Let's begin with a glutamate. It sits on a helix of our target, an acyl carrier protein from Streptomyces, and all three binding loops of our starting nanobody converge on it.

Here is the target: MTSPVKVDTRVCEVIAAVLGSSAPAEIKNDDELRGIGIDSLSILEIVVRVEKECGITIGDSEIFEAALCRVDDLVKLVQSHVENS

And here is the starting nanobody: AVQLQASGGGFVQPGGSLRLSCAASGFTFSDYIMGWFRQAPGKEREFVSYIGTLGDFSYYADSVKGRFTISRDNSKNTVYLQMNSLRAEDTATYYCAKSPGSSVSRRPSAYDYWGQGTQVTVSS

This is the structural model for those sequences.
Amino acid sequence: MTSPVKVDTRVCEVIAAVLGSSAPAEIKNDDELRGIGIDSLSILEIVVRVEKECGITIGDSEIFEAALCRVDDLVKLVQSHVENS
Amino acid sequence: AVQLQASGGGFVQPGGSLRLSCAASGFTFSDYIMGWFRQAPGKEREFVSYIGTLGDFSYYADSVKGRFTISRDNSKNTVYLQMNSLRAEDTATYYCAKSPGSSVSRRPSAYDYWGQGTQVTVSS
């Protein structure tokens, strides 16, 4: 079982990796995903990478229904799946 | 208490190489992003690189990309910076730093603990 701090850090790491050279100087839990340059295609890429790295599966309809707006929304979604694994 | 001890600095000719080490203690090393920063006299601390908790992701300042490589060994609680093709402008005190764990940042203000630094001098 992964601690909330590790999930927070891991999600932020994946976001930074996906944005690459376009990543802002800082990525925090309360950042808006669109505000740091994450669009709907990037969200899917982020989720796929997090699924592989954490060994979880998040359904496509669940991603849509989560209405992911902030980094923290994604952290909470991932954390719930890590805790149920 | 958190301690970060950087070493491996020295005097080197332009084009040379150095490998810096930063030994960490007092916290669960594998839970935190680690960074390298540098400070030349009369300048502010400048971002060099950071590395993710597993060592599979790293980010570099444009000025060092392609020449420096950050790595970590979580079994030894140590982060490294391999510096190749060194230039006079790389002369600085190099510091390792520990993130607080809930963010990814290139800003010095986002890091909560700092090592004492190690001097790197590149001169012909």
């Amino acid at each position: 079982m992964t601690s909330p701090v590790k999930v927070d850090t891991r999600v932020c790491e994946v976001i930074a990796a996906v944005l690459g050279s376009s990543a802002p100087a800082e990525i925090k839990n309360d950042d808006e995903l669109r505000g740091i340059g994450i669009d709907s295609l990037s969200i899917l890429e982020i989720v796929v990478r997090v699924e592989k790295e954490c060994g979880i599966t998040i359904g496509d309809s669940e991603i849509f229904e989560a209405a992911l707006c902030r980094v923290d929304d994604l952290v909470k979604l991932v954390q719930s799946h890590v805790e149920n694994s | 208490a958190v301690q970060l001890q950087a070493s491996g600095g020295g005097f080197v000719q332009p084009g040379g190489s150095l490998r810096l080490s930063c030994a960490a203690s007092g916290f669960t090393f594998s839970d935190y992003i680690m960074g390298w920063f540098r400070q030349a006299p009369g300048k502010e601390r400048e971002f060099v690189s950071y590395i993710g908790t597993l060592g599979d992701f790293s980010y570099y300042a444009d000025s060092v990309k392609g020449r420096f490589t950050i790595s970590r060994d979580n079994s030894k609680n140590t982060v490294y910076l391999q510096m190749n093709s060194l230039r006079a402008e790389d002369t600085a005190t190099y510091y390792c730093a520990k993130s607080p764990g809930s963010s990814v940042s290139r800003r010095p203000s986002a890091y909560d603990y700092w090592g004492q630094g190690t001097q790197v001098t590149v001169s012909s």

That glutamate is the target's E13, numbering each chain sequentially rather than by an antibody convention. Every structure and binding effect here is computed, not measured. Edits are always on the binder, and each design builds on the best so far, the parent sequence.

## Design 1: S103I

We start in CDR3, where S103 only grazes the target's E26, I27 and K28. With S103I, the binder is predicted to hold the target about as strongly. Isoleucine rests against E26 and K28, and binder S105 gains a hydrogen bond to E26, but apparently these add little. We keep serine.

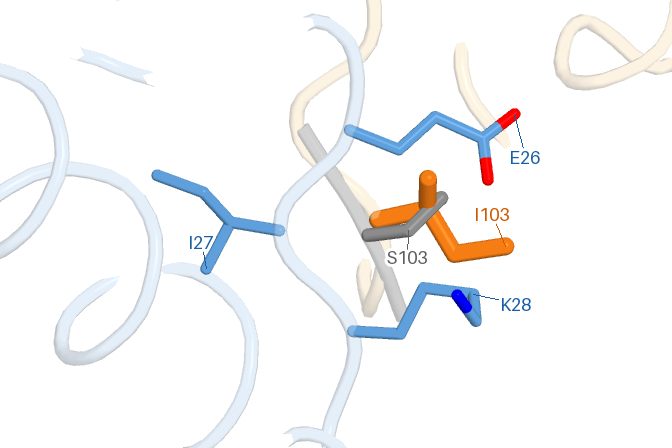
S103I beside target E26, I27 and K28, with the old side chain gray, the new one orange and target residues blue. In every panel, a dashed line is a polar contact in that particular model; the description keeps to bonds found in a majority of the models.

## Design 2: S102P and S105R

S102 lightly brushes the target around D8 and N29, while S105 touches target E26 and hydrogen-bonds to the A25 backbone. Versus the parent sequence, the S102P and S105R variant is probably the weaker binder. No reliable complex emerges. Proline may constrain the loop, or arginine may forfeit serine's hydrogen bond.

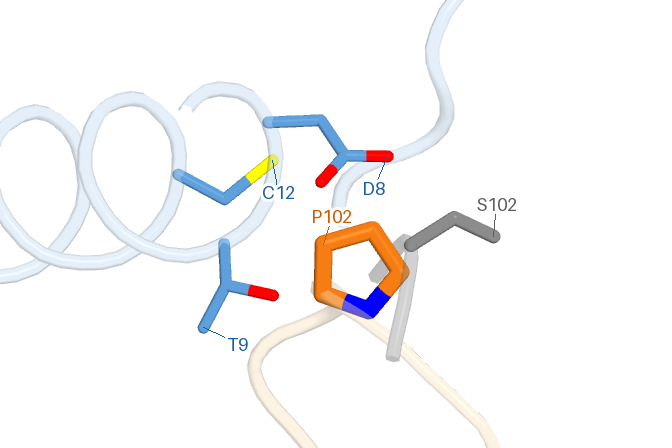
S102P beside target D8, T9 and C12.

## Design 3: I33N and S102Y

I33, in CDR1, lies against target T9 and E13, and S102 again has only glancing contacts. The predicted outcome of I33N with S102Y is a loss of binding. The binder's placement is uncertain, so lost nonpolar contact and tyrosine's bulk both remain suspects.

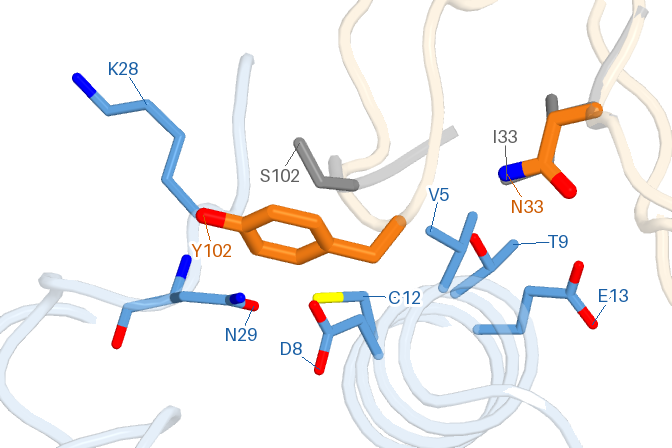
S102Y and I33N laid onto the earlier pose, near target D8, T9, E13 and N29.

## Design 4: D31Q and G52Y

D31 forms a salt bridge with target K6, and G52, in CDR2, just reaches target E13. The D31Q and G52Y change is expected to hurt binding. We get no dependable structure, but glutamine removes a charge, and tyrosine could crowd the helix.

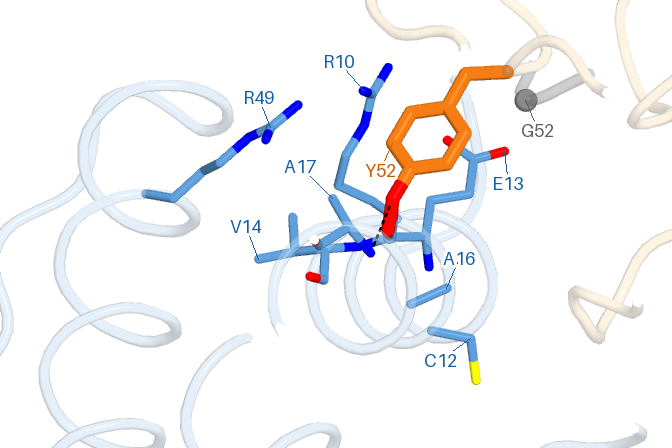
G52Y near target R10, E13, V14 and A17.

## Design 5: F57Y and R106F

F57 rests on target A16 and A17, while R106 hydrogen-bonds to the target backbone at A23 and A25. If we make F57Y and R106F, we expect weaker binding. The modelled arrangement is unreliable. Phenylalanine cannot supply arginine's side-chain hydrogen bonds, though either edit could be responsible.

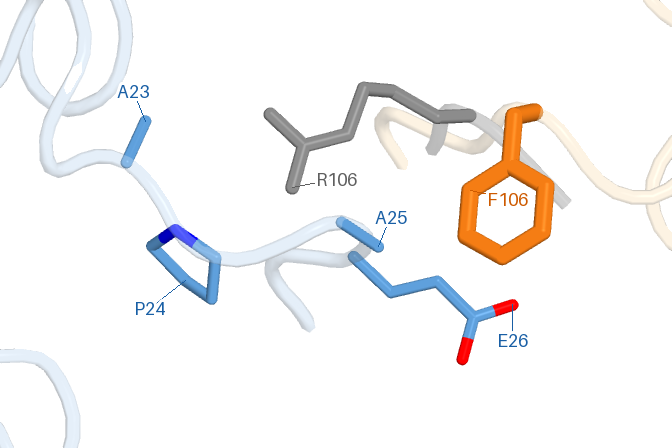
R106F beside target A23, P24, A25 and E26.

## Design 6: F57I

Now F57I alone replaces that ring on target A16 and A17. Versus the parent sequence, this variant is predicted to be a far stronger binder. Isoleucine keeps A17 and trades A16 for E13 and V14, suggesting that a compact, branched side chain fits this helix better. F57I carries forward.

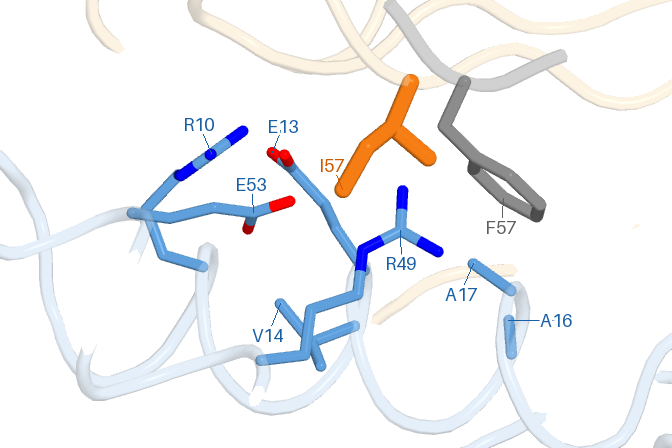
F57I among target E13, V14, A16 and A17.

## Design 7: D31L and S102K

In the new parent sequence, D31 touches target K6, while S102 meets target D8 and makes a backbone hydrogen bond to T9. The computed outcome of D31L with S102K is a gain in binding. Leucine reaches target P4 as well as K6, and K102 adds backbone hydrogen bonds with target N29, although binder V104 loses E13. Either addition could explain the gain, and we keep both edits.

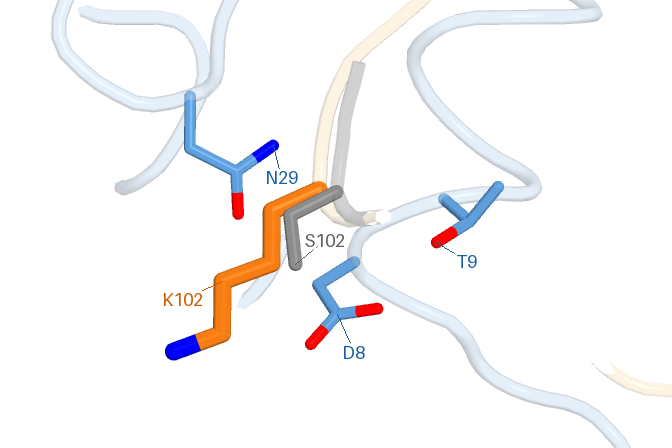
S102K beside target D8, T9 and N29.

## Design 8: V104W

V104 nestles against target C12 and I27, pairing backbones with I27. The V104W change is predicted to hurt binding badly. No convincing complex forms, plausibly because tryptophan is too large to let those backbones meet.

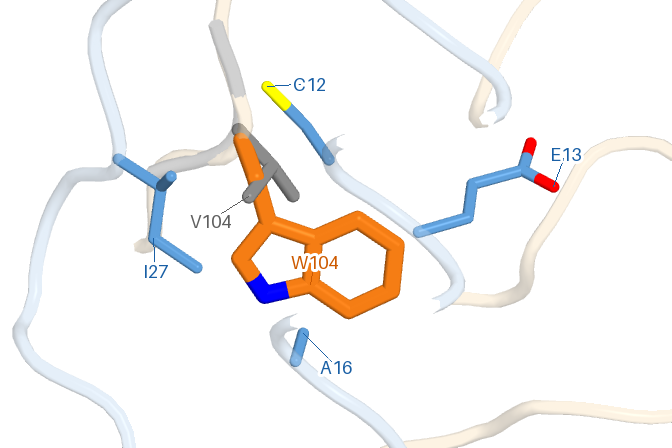
V104W among target C12, E13, A16 and I27.

## Design 9: I57F and K102G

I57 contacts target E13, V14 and A17, and K102 engages target D8, T9 and N29. Edited by I57F and K102G, the nanobody is expected to bind less strongly. Phenylalanine returns to A16 and A17. Glycine keeps hydrogen bonds to T9 and N29 but loses D8 and the backbone pairing with N29, while binder V104 swaps I27 for E13. Both edits may contribute.

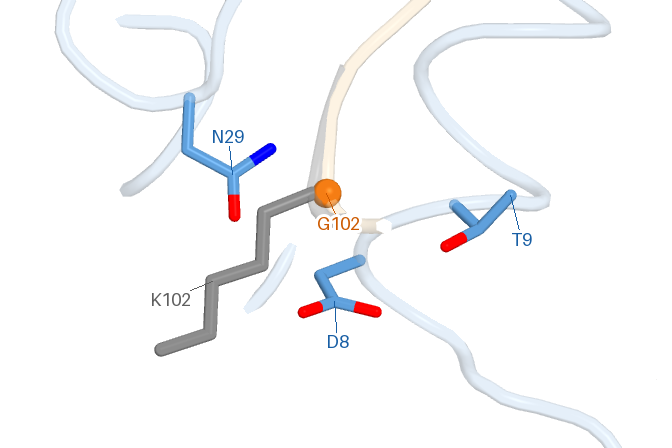
K102G beside target D8, T9 and N29.

## Design 10: L31A and G52H

L31 leans on target P4 and K6, and G52 skims target E13. Against the parent sequence, the L31A and G52H variant is predicted to be much weaker. Without a trustworthy structure, we can only infer that histidine lacks room or alanine gives up useful contact.

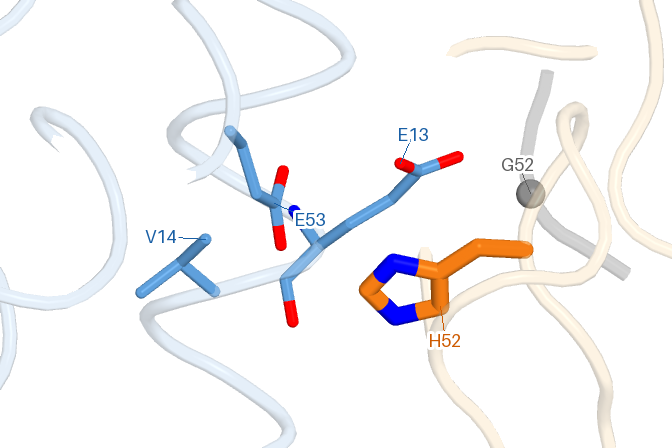
G52H near target E13, V14 and E53.

## Design 11: L31D and I33V

L31 still touches target P4 and K6, and I33 touches target T9 and E13. The modelled outcome of L31D with I33V is a gain in binding. Aspartate keeps only K6, and valine only E13. Elsewhere, binder Y59 now contacts target G20 and hydrogen-bonds to its backbone, and binder V104 regains E13. Perhaps a trimmer CDR1 lets the other loops settle. Both edits carry forward.

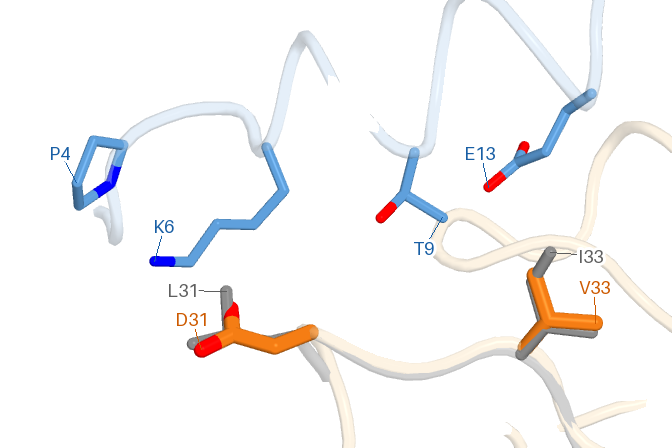
L31D and I33V beside target P4, K6, T9 and E13.

## Design 12: G52R

G52R alone puts arginine where glycine scarcely meets target E13. The change is computed to hurt binding severely, leaving no well-defined complex. Opposite charges look attractive, but tyrosine and histidine also appeared here in weaker designs, so space is probably the limit.

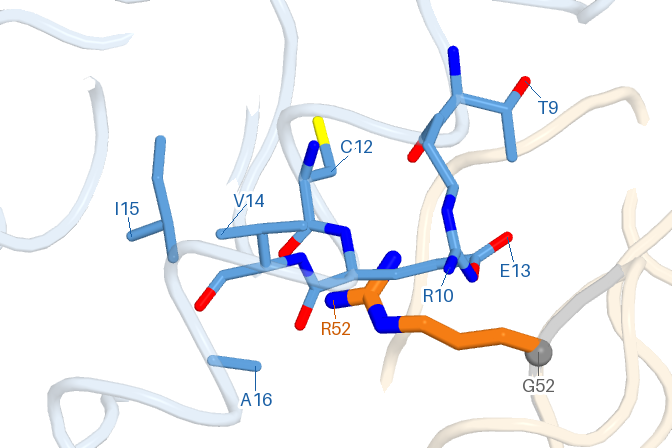
G52R laid onto the earlier pose, near target R10, E13 and V14.

## Design 13: S103E and V104A

S103 now touches target K28, and V104 sits among target C12, E13 and I27. If we make S103E and V104A, predicted binding is far weaker. The binder cannot be placed reliably. Alanine may leave valine's space unfilled, or glutamate may be repelled by nearby target acids.

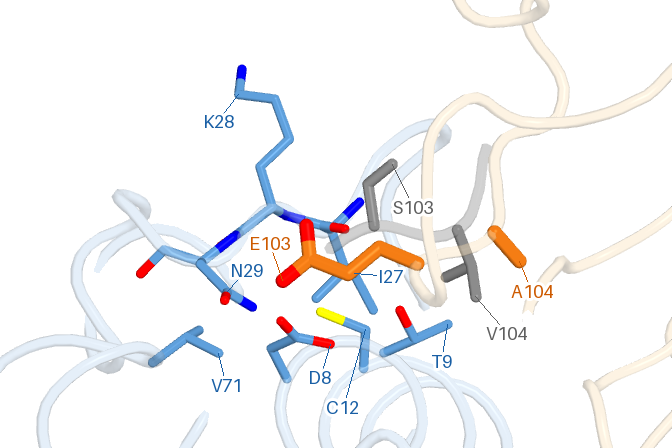
V104A and S103E laid onto the earlier pose, near target C12, I27 and K28.

## Design 14: V104I and R106M

V104 occupies that same patch, and R106 holds the target backbone at A23 and A25. Versus the parent sequence, the V104I and R106M variant is expected to bind much less well. Its geometry is unresolved. One extra carbon might crowd the patch, or methionine might sacrifice a needed hydrogen bond.

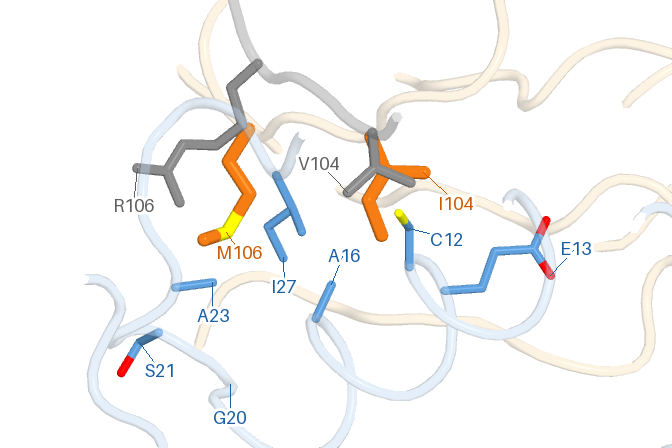
V104I and R106M near target C12, E13, A23 and I27.

## Design 15: V33I and K102V

V33 contacts target E13, while K102 lies against target D8 and hydrogen-bonds to T9 and N29. The predicted outcome of V33I with K102V is a large loss of binding. Isoleucine regains T9, but V102 loses those hydrogen bonds and hardly reaches the target. Binder I57 also loses target R49, and binder V104 loses I27. A branched residue at 102 may distort CDR3, though we cannot separate the edits.

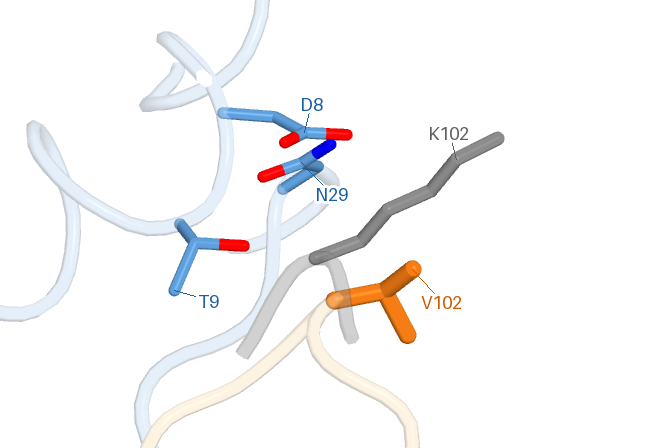
K102V beside target D8, T9 and N29.

## Design 16: D56L and S103D

D56 makes a salt bridge with target R10, close to the like charges of E13 and E53, and S103 touches target K28. The D56L and S103D change is expected to hurt binding greatly. No credible arrangement emerges. Losing the bridge may outweigh any relief from repulsion, or an acid may be unwelcome at 103.

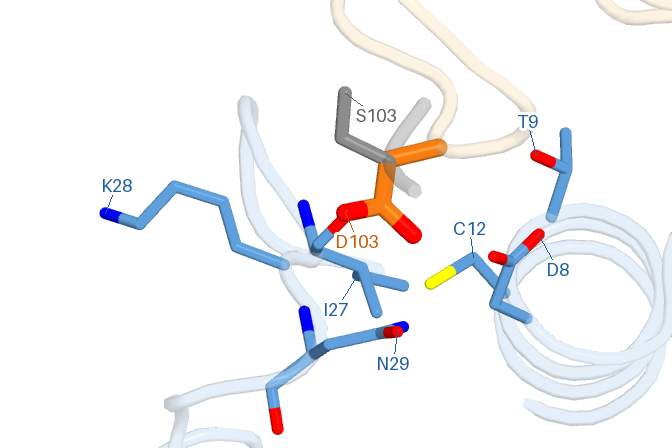
S103D laid onto the earlier pose, near target D8, I27, K28 and N29.

## Design 17: I57F

I57 now contacts target E13, V14, A17 and R49. With I57F alone, the nanobody is predicted to bind far less strongly. Its placement becomes uncertain, although phenylalanine was accommodated earlier. The ring probably cannot reproduce isoleucine's fit, so isoleucine stays.

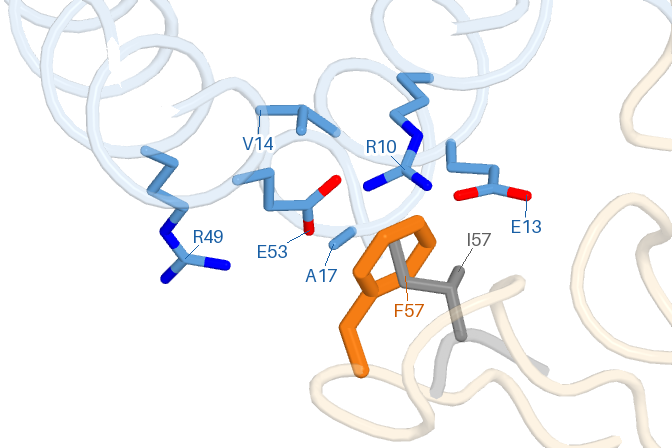
I57F among target E13, V14, A17 and R49.

## What this target wants

Our best is design 11, which differs from the start by I33V, F57I and S102K and is predicted to bind far more strongly.

Here is its sequence: AVQLQASGGGFVQPGGSLRLSCAASGFTFSDYVMGWFRQAPGKEREFVSYIGTLGDISYYADSVKGRFTISRDNSKNTVYLQMNSLRAEDTATYYCAKSPGKSVSRRPSAYDYWGQGTQVTVSS

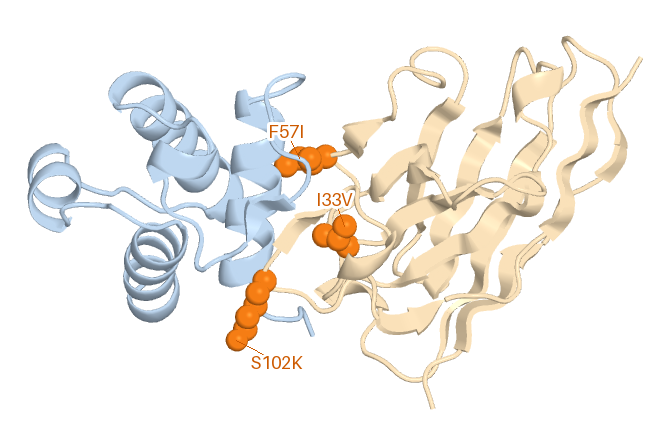
The final complex, with the target pale blue, the binder pale orange and side chains that differ from the start as orange spheres.

Along the target's helix, the predictions favor compact binder side chains around E13. Isoleucine at 57 has the clearest support, while valine at 33 was only tested alongside another edit. Binder T53 hydrogen-bonds to E13, D56 pairs with target R10, and Y59 reaches the backbone of target G20.

In CDR3, they favor residues that preserve backbone hydrogen bonds: lysine at 102 against target N29, valine at 104 against I27, and arginine at 106 against A23 and A25. The evidence for 102 and 106 comes from paired edits, as does a caution against acids at 103. Most clearly, the predictions favor keeping glycine at 52, avoiding a bulky residue at 104, and choosing isoleucine over an aromatic ring at 57.